The target is a DUF1684 domain-containing protein from the TACK group: MSQRAENEITAIRGEKDAYFRDDPDSPIPADKRADFKGLKYYSPDPIYRVKSRLDRYDKPEPIMVTTSKRTTRAYLKHGMFTFQLHGAKLRLFVYKSAEDPFARSLFIPFSDETSGAQTYSAGRYLDLEEHGGDDFELDFNLPYNPYCAYNDQYTCPIPPRENKLPVKILAGEKNYK

The starting design is a 63-residue minibinder: MSDLDRELMRFAARIERLASRMPARHYRRLRRILRKAERTRDPRRKKRFLRLFRWKFARVFGR

Predicted structure:
């Protein structure tokens, strides 16, 4: 089970490298693709897969999230997760796009004590999908960089301060280069 | 209907709701990927097309 899950993560990372290197829609600027050496990651670590129950808000309030270009993007503050990781009790809020409220996509922009050091300075993203229940797995081996990490033409939401984790998350995607 | 087919249908509906907010060329590329996912019967290939969709979709909205 855990070895199979680690193998799948590694295979998907290889597929993403091929997409970034070769696909015409790659976020890597065309003039920099010859220099692309692959995305960098922490090795998958099962300690960073945590179970948590989603505490949904009955009436999600809108929140305006600042972007990399000083604009705002509207989200709904859908709920929160509380979890333990390496002895620390942590919390992350989860959002849905206000422009697509019927989507089943759940969005967790976050930063942590690696941000600006080992990982991208403006934080990382974790995606989840609704499945009809409240029990989720938060797999911190899956966070990825905003496309702004590769190309400043993009406009990317910046993690709200409420989603700054006071610990190092030594898993997922590292700084590009 | 499989979980993958339900996910494909959700993605199709999503890009229709957002079509006016993206360049036509991006909409056409996203639709093309979903058509490929619809035509394949192999669940592994279908998952791969849906991952490709997510990566291309993120290009439009800067995730």

The site is rich in acidic side chains. On the target, a helix presents I12, E15, K16 and Y19, followed by a loop bearing D23 and D25. Y144, Y147 and Y154 offer aromatic surface, while E99, D100, D127 and E129 add more negative charge. The binder meets this surface mainly with helices 1 and 3.

All structures and effects described here are computed predictions, judged at the interface, rather than measurements. Each round alters the best design so far, the incumbent.

Round 1 makes L52Q in binder helix 3, where the leucine rests against target Y19. Predicted binding is essentially unchanged, so L52 stays. Glutamine only grazes the ring, and binder K56 shifts its packing from target Y19 to D25, which may compensate.

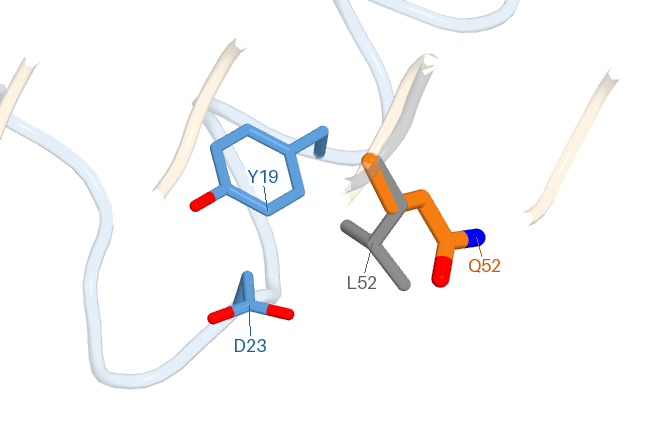
L52Q beside target Y19 and D23, with the old side chain gray, the new one orange and target residues blue. In every panel, a dashed line is a polar contact in that particular model; some don't hold up in repeat predictions, and the text doesn't count them.

Round 2 tries L18E + R54I. L18 in helix 1 brushes target E99 and D100, and R54 in helix 3 brushes E129. The variant is expected to be a far weaker binder, and the model cannot place it reliably. Adding an acid and removing a base near target carboxylates is plausibly unfavorable, though neither change is isolated.

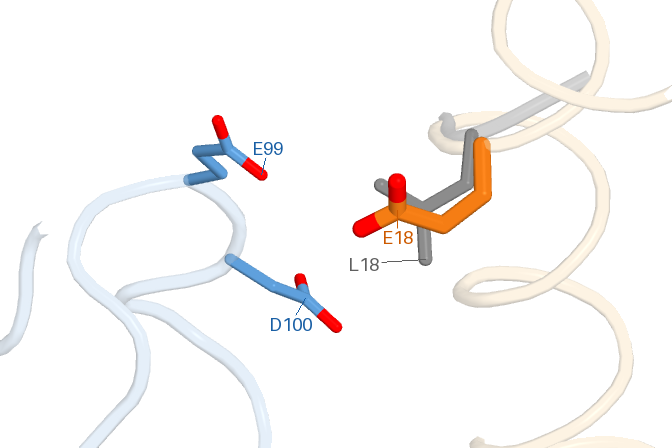
L18E laid onto the earlier design's pose, near target E99 and D100.

Round 3 brings E7R + G62S. E7 in helix 1 lies near the like-charged target E129, while G62 in the binder's tail skims the target loop from Y154 to P157. Predicted binding is improved, and this becomes the incumbent. R7 forms a salt bridge with E129, and S62 hydrogen-bonds to target R73 and the T155 backbone. Binder R54 also pairs with target D127, although F61 and R63 lose backbone hydrogen bonds. Turning repulsion into attraction probably helps, but the credit belongs to the pair.

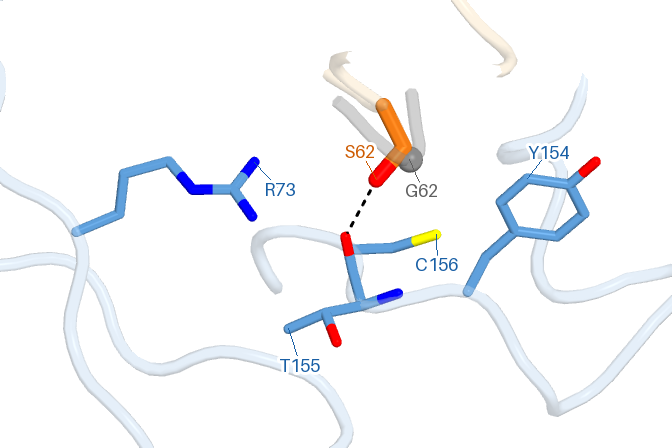
G62S with target R73, Y154, T155 and C156.

Round 4 tests R29M + R51F. R29 in helix 2 pairs with target D25; R51 in helix 3 pairs with E15 and leans on I12. By the model, this variant is far less likely to bind. No dependable pose emerges, perhaps because neither hydrophobic replacement can sustain a salt bridge.

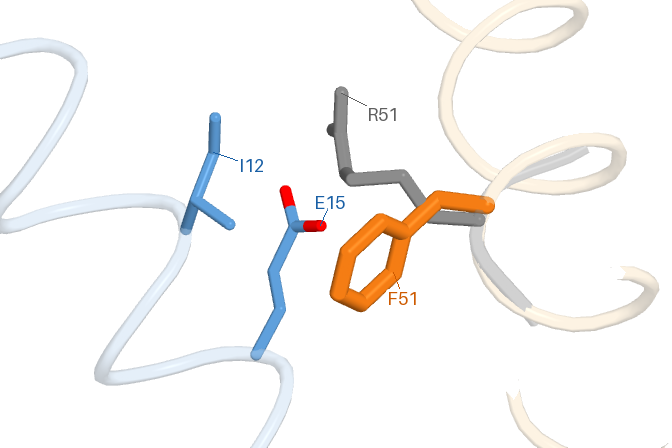
R51F overlaid on the earlier design's pose, with target I12 and E15.

In round 5, R7K alters the binder's partner for target E129. Predicted binding holds level, and R7 is retained. Lysine makes the same salt bridge, suggesting that either positive side chain serves.

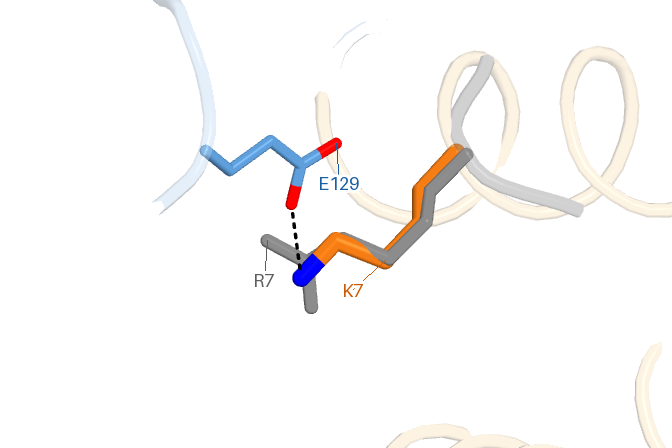
R7K next to target E129.

Round 6 makes K56Y in helix 3, where the lysine lies against target Y19 and bridges D23 and D25. Predicted binding is sharply reduced. The variant has no trustworthy placement; presumably a bulky neutral ring cannot replace the charge facing this acidic loop.

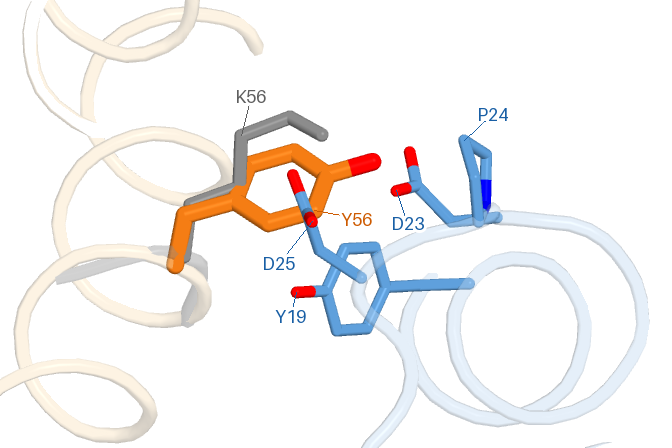
K56Y set onto the earlier design's pose, with target Y19, D23, P24 and D25.

Round 7 tries R48K, at a helix 3 arginine that touches and pairs with target E15. The variant is expected to bind about equally well, and the incumbent stands. Lysine keeps both interactions, as its long, charged side chain would suggest.

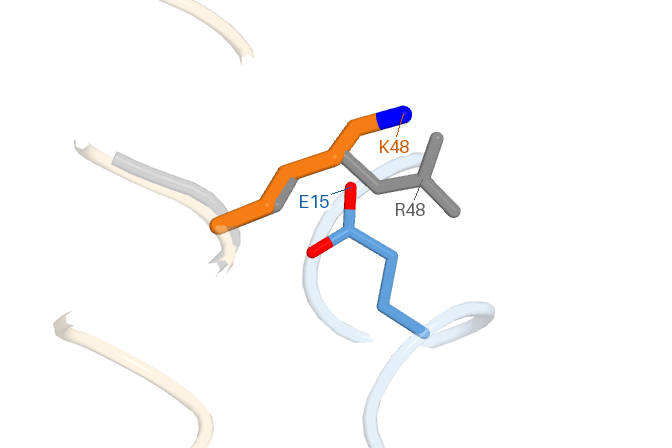
R48K beside target E15.

Round 8 combines R10Q + R21H. R10 in helix 1 pairs with target E129 while lying against the like-charged R104, and R21 in the following loop pairs with target E99. A much weaker binder is expected. The model finds no convincing pose, so lost charge pairing is only a possible cause, at either position or both.

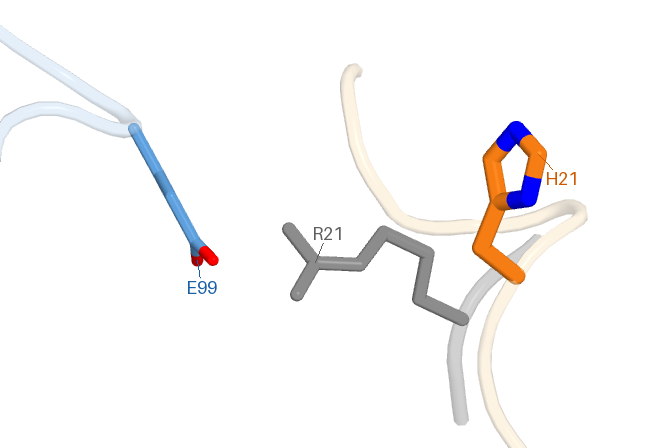
R21H placed on the earlier design's pose, near target E99.

Round 9 makes S62N, at the tail serine that hydrogen-bonds to target R73 and T155. Predicted binding is about the same, and serine stays. Asparagine keeps the backbone bond to R73 but loses T155, a loss possibly offset by a new bond from binder R59 to the target D25 backbone.

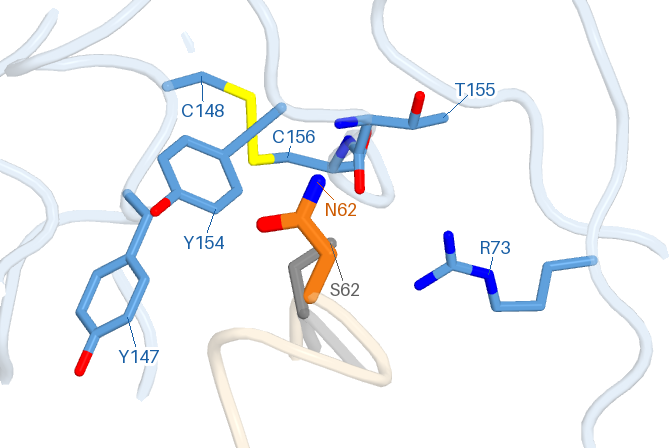
S62N among target R73, Y147, Y154 and T155.

Round 10 tests L52I, again at the leucine resting on target Y19. This design is expected to be a stronger binder and becomes the incumbent. Isoleucine still covers Y19, while binder R14 gains packing against target D100 and R59 bonds to the D25 backbone. The branched shape may seat the helix better, but the contacts do not clearly explain the gain.

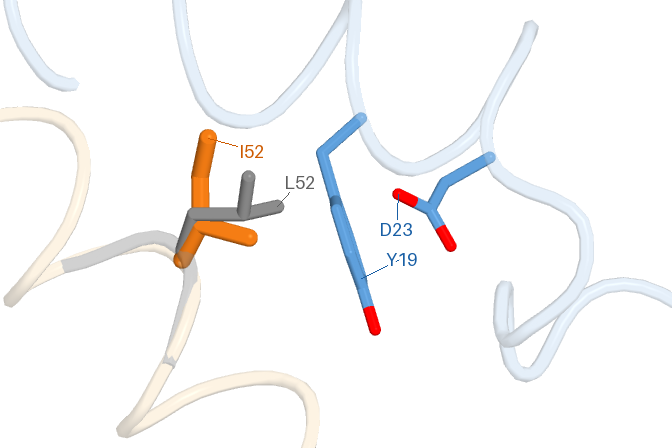
L52I with target Y19 and D23.

Round 11 puts R10L + R14S into helix 1. R10 contacts target R104 and E129; R14 pairs with D100, touches A103 and hydrogen-bonds to S105. Predicted binding barely moves, and neither change is kept. L10 lies against R104 without charge repulsion and S14 hydrogen-bonds to D100, which may balance the lost salt bridges. Tolerance at position 10 casts some suspicion on R21H in round 8, without isolating it.

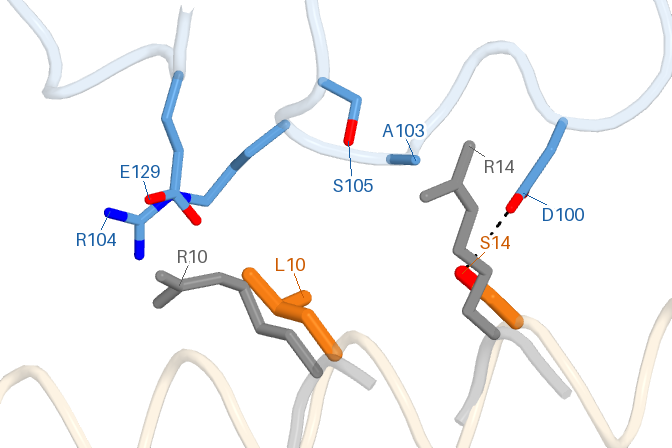
R10L + R14S with target D100, A103, R104, S105 and E129.

Round 12 tries R14A + L18M, replacing that same R14 and the leucine that brushes target E99 and D100. By the model, binding is about as likely as before, so the incumbent remains. Both new residues contact target P101, and binder A14, F11 and F53 settle against target F102. Nonpolar packing seems to make up for the salt bridges lost at D100.

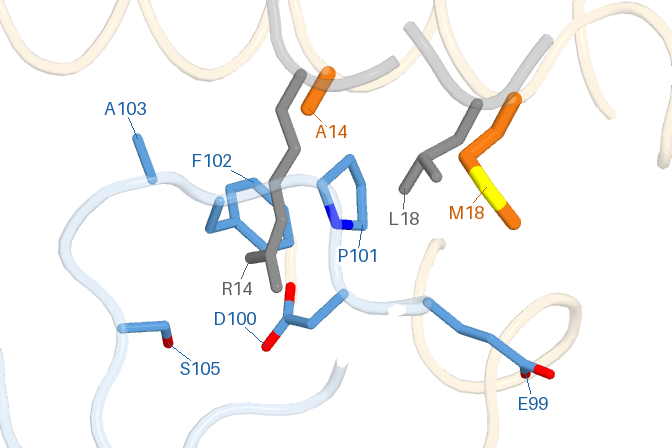
R14A + L18M beside target E99, D100, P101 and F102.

Round 13 pairs R48N + S62N. In this incumbent, R48 lies against target E15, and S62 only skims R73, Y154 and T155. Predicted binding is reduced. N48 still touches E15, and N62 makes only glancing contact. Since S62N alone is neutral on an earlier incumbent, the missing charge at 48 is the likelier cause.

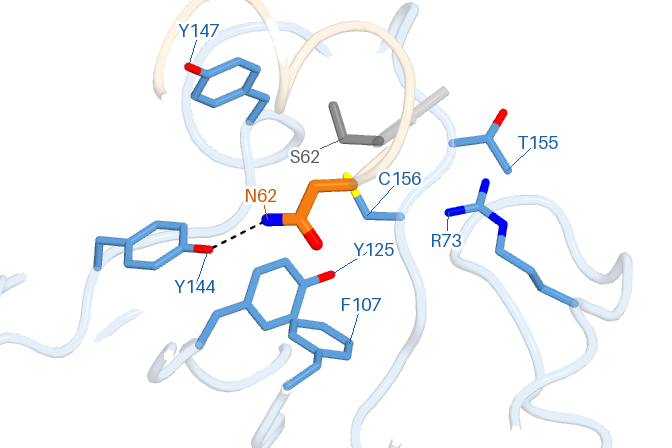
S62N with target R73, Y147, T155 and C156.

Round 14 makes I52L + R54S in helix 3, where I52 covers target Y19 and R54 just reaches E129. The result is expected to be a weaker binder. Leucine still meets Y19, while serine has no lasting target contact. Undoing round 10 could account for the drop, leaving the effect of R54S uncertain.

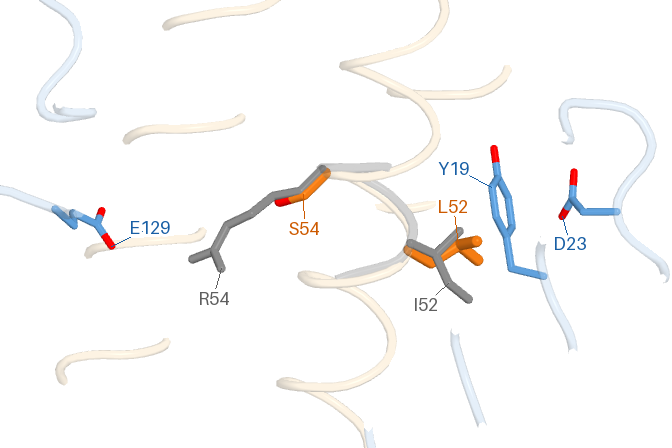
I52L + R54S with target Y19, D23 and E129.

Round 15 applies K56Y to the present incumbent, whose lysine still engages target Y19, D23 and D25. The model rates it less likely to bind. Tyrosine rests on D25 without the lysine's salt bridges, and binder R59 loses hydrogen bonds to target S26 and Y154. Binder R29 picks up D23, apparently too little to replace the charge at 56.

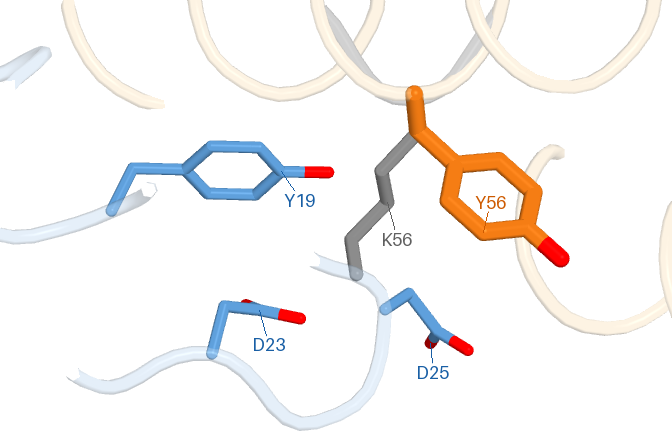
K56Y beside target Y19, D23 and D25.

Round 16 tests R48H + K56R, at the arginine against target E15 and the lysine bridging D23 and D25. Predicted binding falls. H48 hydrogen-bonds to E15, and R56 preserves the salt bridges. A need for positive charge at 48 would fit lysine, asparagine and the mostly neutral histidine alike, although the larger R56 may also carry a cost.

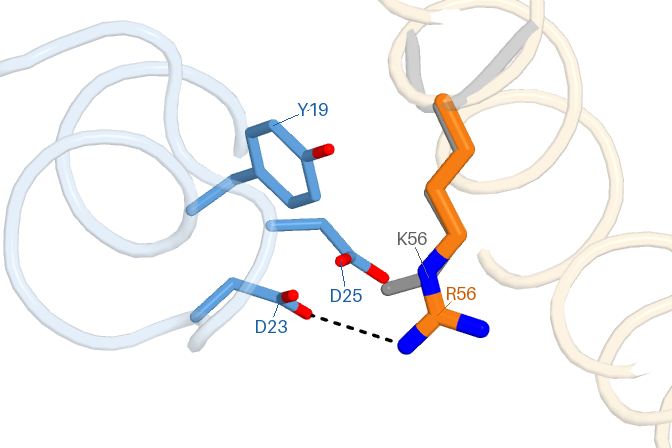
K56R with target Y19, D23 and D25.

Round 17 introduces A58R + R59A in helix 3. A58 touches target Y147, while R59 lies against D25 and Y154 and hydrogen-bonds to Y154 and the backbone of D25 and S26. Predicted binding is improved, giving a new incumbent. R58 pairs with target D127, hydrogen-bonds to Y144 and lies along Y144 and Y147, despite the nearby positive K16. A59 also touches Y147. Arginine may be better used at 58, where both its charge and its long stem find partners, but the two changes are not separated.

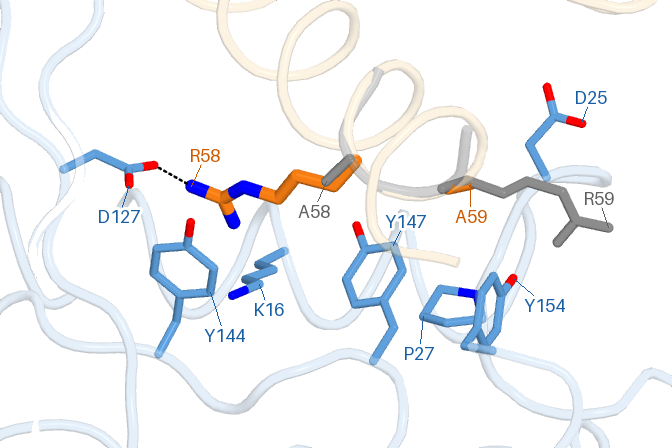
A58R + R59A among target K16, D25, D127, Y144, Y147 and Y154.

The best design carries E7R + L52I + A58R + R59A + G62S. Its interface is modelled with confidence, and it is expected to be a far stronger binder than the start: MSDLDRRLMRFAARIERLASRMPARHYRRLRRILRKAERTRDPRRKKRFLRIFRWKFRAVFSR

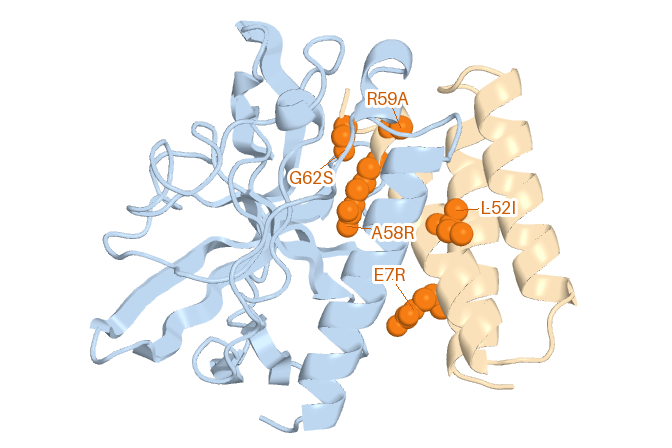
The whole final complex, with the target pale blue, the binder pale orange and side chains that differ from the start as orange spheres.

The predictions favor a binder that surrounds a compact packing surface with positive charge. In helix 3, isoleucine at 52 suits target Y19, and W55, never varied, spans target E15, K16 and Y19. Arginine at 58 with alanine at 59 suits the target patch of D127, Y144 and Y147. Around these, the model prefers arginine or lysine at 7 for target E129 and at 48 for E15, and lysine at 56 for D23 and D25. Binder R21, R29 and R51 appear worth keeping for target E99, D25 and E15, though that evidence comes from paired changes.

Binder positions 10 and 14 seem more forgiving when other contacts replace their salt bridges, and 62 accepts serine or asparagine. The predictions argue against tyrosine at 56 and, less directly, against a neutral residue at 48, an acid facing the target's carboxylates, or removing salt bridges with nothing in their place.